User: The target is the HicB-like antitoxin of toxin-antitoxin system domain-containing protein, from Bacteria candidate phyla: MAHQKTVLDYRVILKPDKHSGSDKPCYSAFCPTLGLVDDGDTPEEALKNIKNTIRFHLQCLQQENKDIPADRPNEELITITQVPFPLNPLSRLAI

The starting design is a 64-residue minibinder: PPPPERISDEQAAELIRNAVKIIEDGNMLILAVPDEDGELYRAYVRFMSDGSILAARDGPARPN

A model of the two together, with the target as the first chain:
């Protein structure tokens, strides 16, 4: 017998960033599944902010009777792989 | 955040006009808006497919 899931999972990518026109650090947050962005002064604040943005987005989707996309981290493996690559010493990495 | 509530076009325009920071996510806006005391709060505004506008208010926002 299946129970209704009460917690939805979304991966979030945090990236160090800076306030516009300033050296003051911040963090940007991106939820690829929903295409949502947010930010905060700390990683914890950025996560809190994007969580609330996601919740508002989902509430609006429900009001429009749209399907709710969600990640399945327990059924998916998300990882980082390392690729040995002979890089030209003058090459620059895009980040 | 609290459940979204419907607002008028004029209310949405005022929020946008007064916002000191706007993040645009497709048909949704995330705003930092001063309240009556000048303290910033986060507001969400979404333009729905039926033409209605939904909004919600959240906690304190940062000035930049």
């Amino acid at each position: 017998m299946a129970h209704q899931k009460t917690v939805l999972d979304y991966r979030v990518i945090l990236k160090p960033d800076k306030h516009s026109g300033s050296d003051k650090p911040c963090y940007s947050a991106f939820c690829p599944t929903l295409g949502l962005v947010d930010d905060g002064d700390t990683p914890e604040e950025a996560l809190k902010n994007i969580k609330n943005t996601i919740r508002f987005h989902l509430q609006c989707l429900q009001q429009e009777n749209k399907d709710i996309p969600a990640d399945r981290p327990n059924e998916e493996l998300i990882t980082i792989t390392q690729v040995p690559f002979p890089l030209n010493p003058l090459s620059r990495l895009a980040i | 955040p609290p459940p979204p509530e419907r607002i008028s076009d004029e209310q949405a325009a005022e929020l946008i006009r007064n916002a000191v920071k706007i993040i645009e996510d497709g048909n949704m806006l995330i705003l930092a808006v001063p309240d009556e005391d000048g303290e910033l709060y986060r507001a969400y505004v979404r333009f729905m497919s039926d033409g209605s506008i939904l909004a919600a208010r959240d906690g304190p926002a940062r000035p930049n």

Where do they meet?

Expert: The binder lays its sheet against a target helix bearing N49, N52, T53, F56, C60 and E64, while its first strand meets the target strand from L36 to D39. All structures and outcomes here are computed predictions, not verified by measurement.

User: What does R62P do to the binder?

Expert: R62, in a loop, forms salt bridges with target D39 and D41. The variant is predicted to bind about as tightly as the start, which remains the incumbent, or best design so far. Proline makes no lasting target contact, so those bridges probably add little.

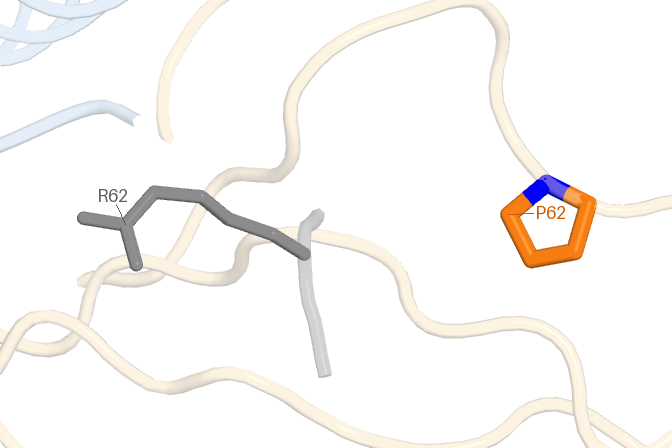
R62P, with the old binder laid onto the new pose, shows the old side chain in gray and the new in orange; target residues, blue in close-ups, are too distant to appear. Throughout, dashed lines are the polar contacts of just the one model drawn; the text follows the consensus of the predictions, so the two can differ.

User: And P3N?

Expert: P3, in the opening loop, only grazes target Q59. With asparagine, the binder is predicted to bind more weakly. It has no reliable pose, so contacts cannot explain the loss, though proline may help by stiffening the loop.

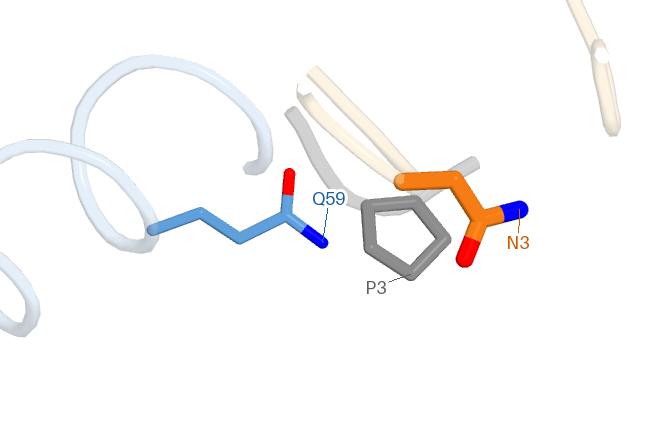
P3N is laid onto the earlier design's pose, beside target Q59.

User: What about R42Y+Y44F+R46E?

Expert: All three sit on the binder's third strand. R42 forms a salt bridge with target D38, rests against N49 and hydrogen-bonds to T53. Y44 covers target N52, T53 and F56. R46 lies on target F56 and C60, hydrogen-bonds to H57 and pairs with E64, close to the like-charged K66.

This variant is predicted to bind far more weakly, and its placement is uncertain. Losing the D38 pairing or bringing a negative charge near E64 could each hurt, but their effects cannot be separated.

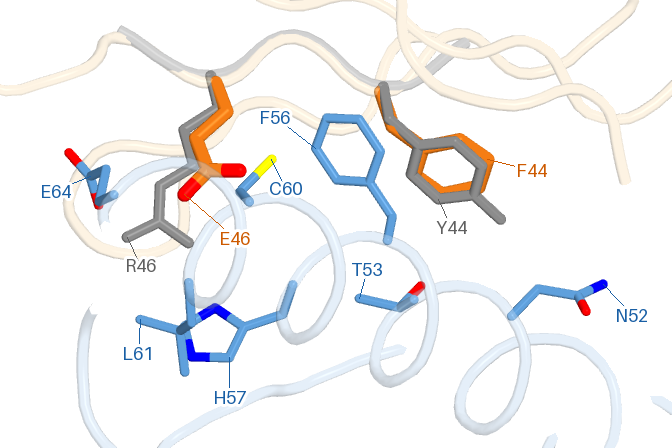
R46E and Y44F are laid onto the earlier design's pose, with target residues including N52, T53, F56, C60 and E64.

User: How does D25N fare?

Expert: D25, on the first strand, touches target L36 and hydrogen-bonds to the backbone of V37. The variant is predicted to bind more tightly and becomes the incumbent. N25 keeps both contacts and also packs against V37. Elsewhere, binder M28 reaches target H57, while binder S49 loses its backbone hydrogen bond to target E64. A neutral amide probably suits this strand edge because it can donate hydrogen bonds as well as accept them, and costs less to shield from water than a charge.

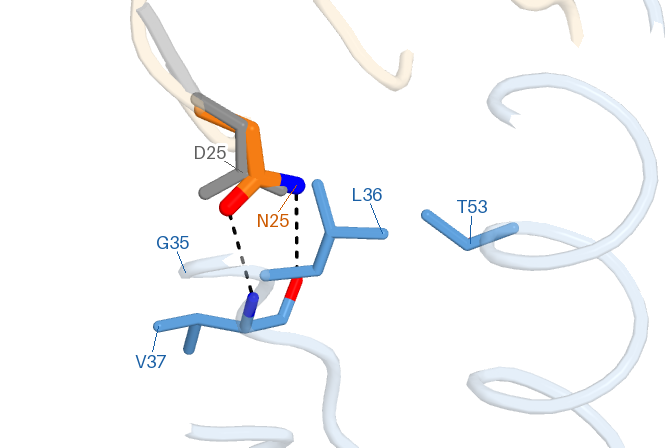
D25N appears with target G35, L36, V37 and T53.

User: With N25 in place, what does R42F do?

Expert: R42 still engages target D38, N49 and T53. Phenylalanine gives a variant predicted to bind far more weakly, with no dependable pose. This lone edit points to R42 itself, presumably because a nonpolar ring offers neither its salt bridge nor its hydrogen bond.

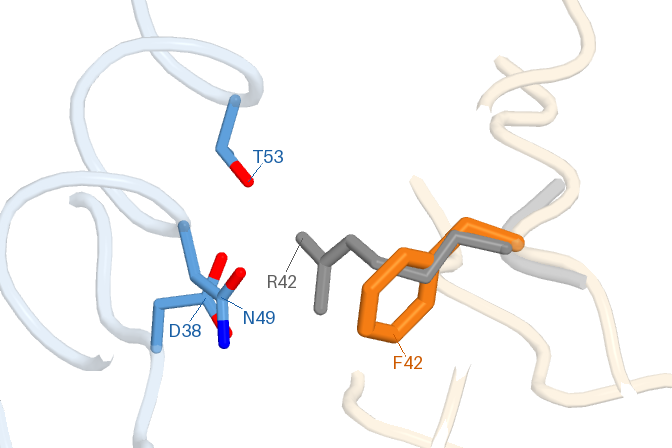
R42F is shown with target D38, N49 and T53.

User: And R46V?

Expert: In the incumbent, R46 lies on target F56 and C60, bonds to the H57 backbone and pairs with E64, near K66. The variant is predicted to bind more weakly. Valine retains only the packing against F56 and C60. Binder L54 also loses target C60 and Q63, although S49 regains its backbone bond. A short, branched, nonpolar side chain may serve this partly polar patch poorly, at least with these neighbors.

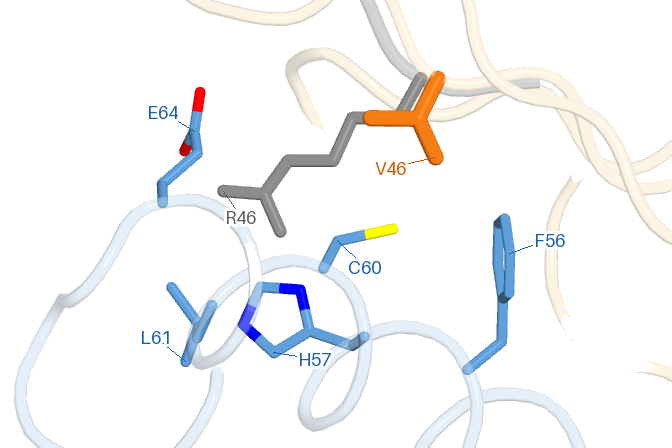
R46V is drawn among target F56, H57, C60, L61 and E64.

User: What about its neighbor, V45F?

Expert: V45 only brushes target F56. Predicted binding is essentially unchanged, so the incumbent stays. F45 is just as marginal to the interface, while S49 recovers its backbone bond and R46 loses its bond to target H57. Side chains alternate sides along a strand, so this one probably points mostly away from the target.

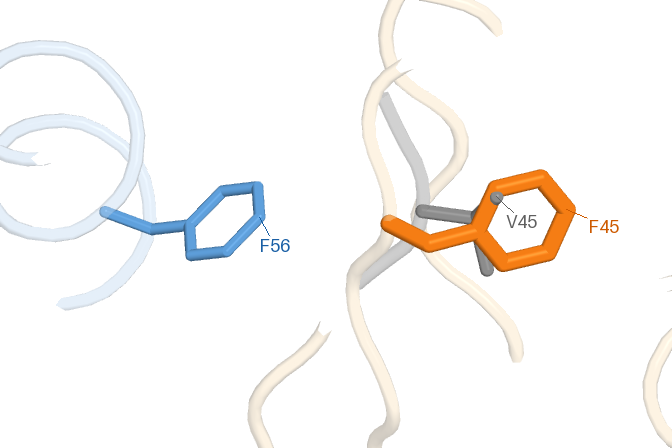
V45F appears with target F56.

User: What happens with P63R?

Expert: P63, in the binder's tail, has no persistent target contact. The variant is predicted to bind about as tightly as the incumbent and is not kept. Although the S49 backbone bond returns, arginine finds no steady partner, which likely explains the indifference.

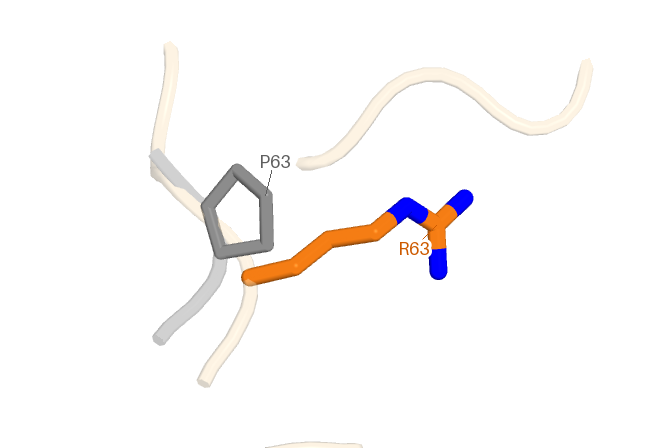
P63R is shown with no target residue near enough to draw.

User: How about P4F+R42Y+A55L?

Expert: P4, in the opening loop, rests on target F56, Q59 and C60. R42 holds target D38, N49 and T53, and A55, on the fourth strand, skims F56. The combination is predicted to bind far more weakly and cannot be placed with confidence. Given R42F, losing the arginine is a plausible cause, but the other edits may contribute.

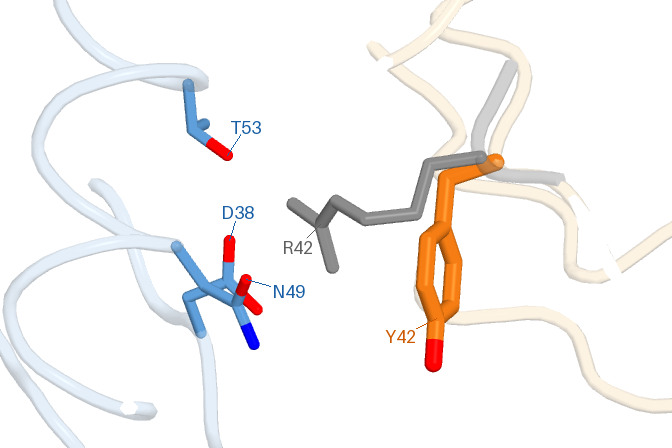
R42Y is laid onto the earlier design's pose, with target D38, N49 and T53.

User: What does I30S do?

Expert: I30, on the second strand, packs against target T53. The serine variant is predicted to bind more weakly. S30 hydrogen-bonds to T53, but binder R42 loses its own bond to that residue, and N25 stops packing against target V37. The new hydrogen bond apparently cannot repay the lost nonpolar bulk and the disturbance nearby.

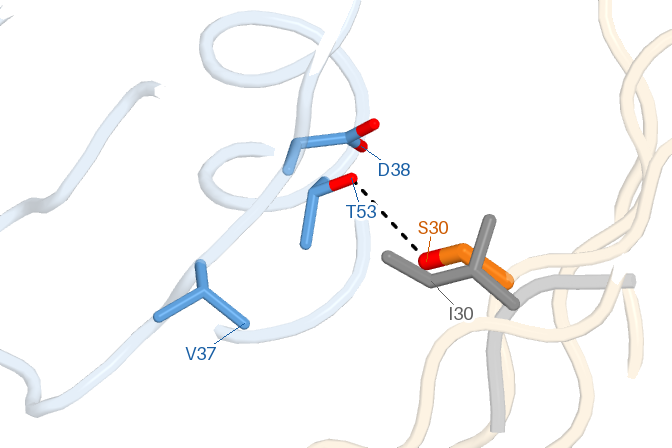
I30S is drawn with target V37, D38 and T53.

User: And A55I?

Expert: A55 makes only glancing contact with target F56. Predicted binding stays about level, and the incumbent stands. Isoleucine also just skims F56, while binder S49 regains its backbone bond and L54 loses target C60. The added bulk seems to find nothing to fill.

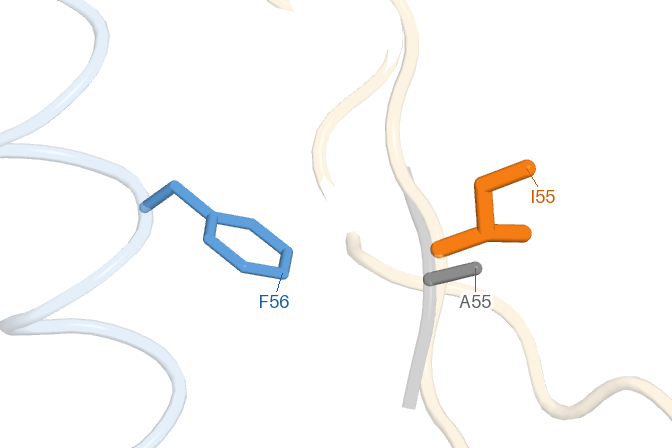
A55I appears beside target F56.

User: What about D58S?

Expert: D58, on the fourth strand, touches and hydrogen-bonds to target N52. The variant is predicted to bind about as tightly, so D58 stays. Serine scarcely reaches N52, suggesting that this hydrogen bond is dispensable.

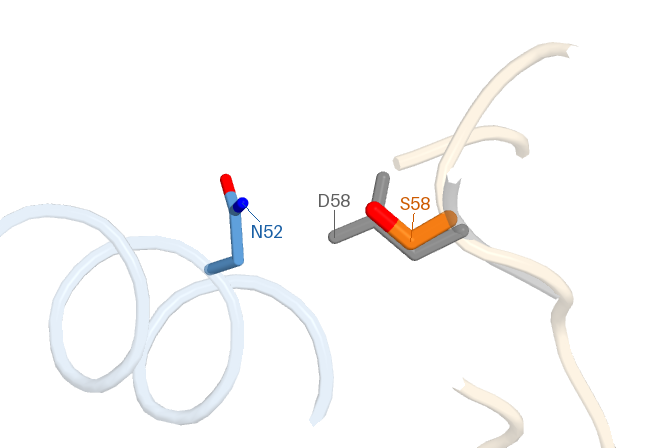
D58S is shown with target N52.

User: How does G26P fare?

Expert: G26 sits in the loop after N25, without a stable target contact. This variant is predicted to bind more tightly, so the incumbent now carries D25N+G26P. Proline only grazes target G35. Binder S49 regains its backbone bond to target E64, while R46 trades its bond to the H57 backbone for one to the side chain and no longer sits near K66. With so little direct contact, proline may work by restricting a flexible loop to a shape that suits the target.

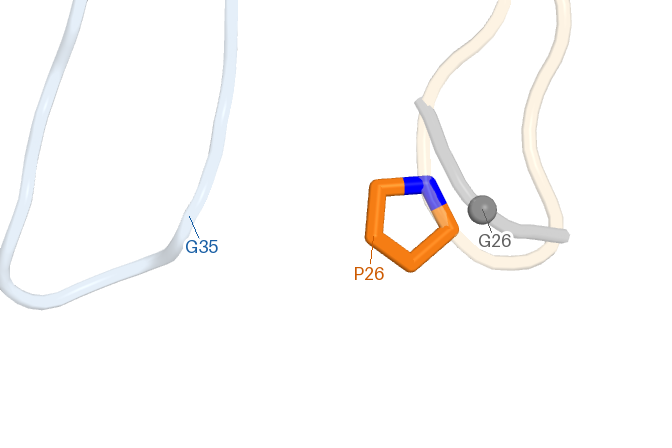
G26P is drawn beside target G35.

User: What happens with Y44L+R46N+R62S?

Expert: Y44 covers target N52, T53 and F56. R46 lies on target F56 and C60 and bonds with H57 and E64. R62 by now only brushes target D41 and E45. Together, the edits give a variant predicted to bind more tightly, and all three pass into the incumbent.

L44 keeps F56, N46 keeps F56 and C60, and S62 hydrogen-bonds to D41. Binder I30 gains target D38 and M48 gains Q63, while P1 loses N52 and P4 loses C60. Smaller side chains may let the sheet settle differently, though no single edit can take the credit. The E64 salt bridge is evidently not essential. N46 touches the same residues that V46 does, so those contacts alone do not explain the opposite outcomes.

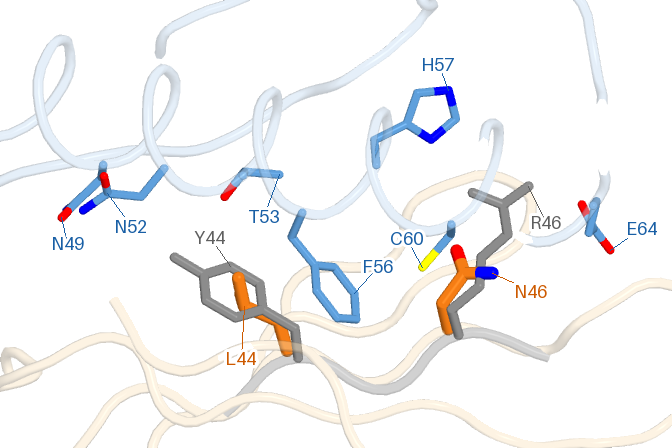
R46N and Y44L appear with target residues including N52, T53, F56, H57, C60 and E64.

User: What does R42F do in this background?

Expert: R42 retains its salt bridge to target D38, its packing against N49 and its hydrogen bond to T53. Again the variant is predicted to bind far more weakly. F42 merely grazes N49. Binder I23, S62 and N64 lose their contacts with target D38, D41 and H19, respectively, though L54 gains Q63. The arginine probably anchors this whole side of the interface.

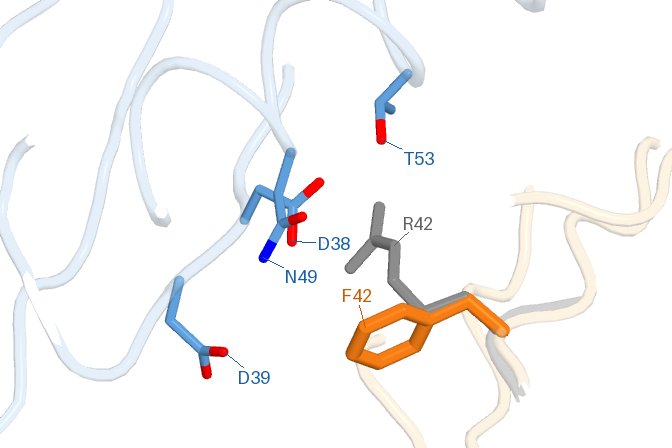
R42F is drawn with target D38, D39, N49 and T53.

User: And P1Q+K21I+R42K?

Expert: P1, at the binder's tip, rests on target R55. K21, on the first strand, forms a salt bridge with target D39, and R42 engages D38, N49 and T53. The variant is predicted to bind far more weakly and has no trustworthy pose. Lysine keeps the charge but lacks arginine's reach and its broad hydrogen-bonding group, which may matter. Losing the D39 bridge or the P1 contact could also be responsible.

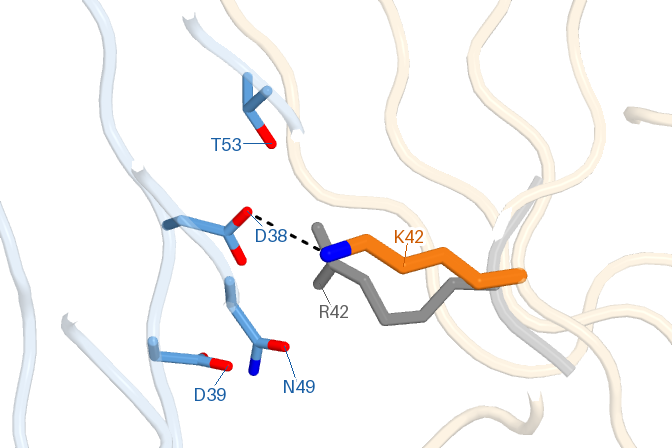
R42K is laid onto the earlier design's pose, with target D38, D39, N49 and T53.

User: Which design ranks best overall?

Expert: The one carrying D25N+G26P+Y44L+R46N+R62S: PPPPERISDEQAAELIRNAVKIIENPNMLILAVPDEDGELYRALVNFMSDGSILAARDGPASPN

It is predicted to bind far more tightly than the start, with a confidently modelled interface.

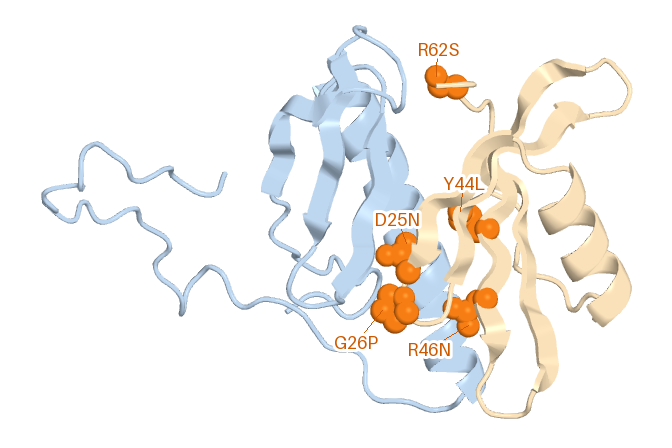
The whole final complex shows the target in pale blue, the binder in pale orange and the side chains that differ from the start as orange spheres.

User: What does this target want from a binder?

Expert: Above all, the predictions favor arginine at binder position 42, facing target D38, N49 and T53. Along the target strand they favor a neutral amide at 25, followed by proline at 26, and against T53 they favor nonpolar bulk at 30.

Target F56 and C60 are covered mainly by nonpolar side chains, from binder P4, M28, L44, M48, L54 and A56, along with N46. L44, N46 and S62 are favored as a set. Binder K21 pairs with target D39 and S49 bonds to E64, though neither is tested alone.

The predictions argue against replacing R42, especially with an aromatic ring, and against serine at 30, asparagine at 3 or valine alone at 46. Extra bulk at 45 or 55, a positive charge at 63 and serine at 58 bring no predicted gain.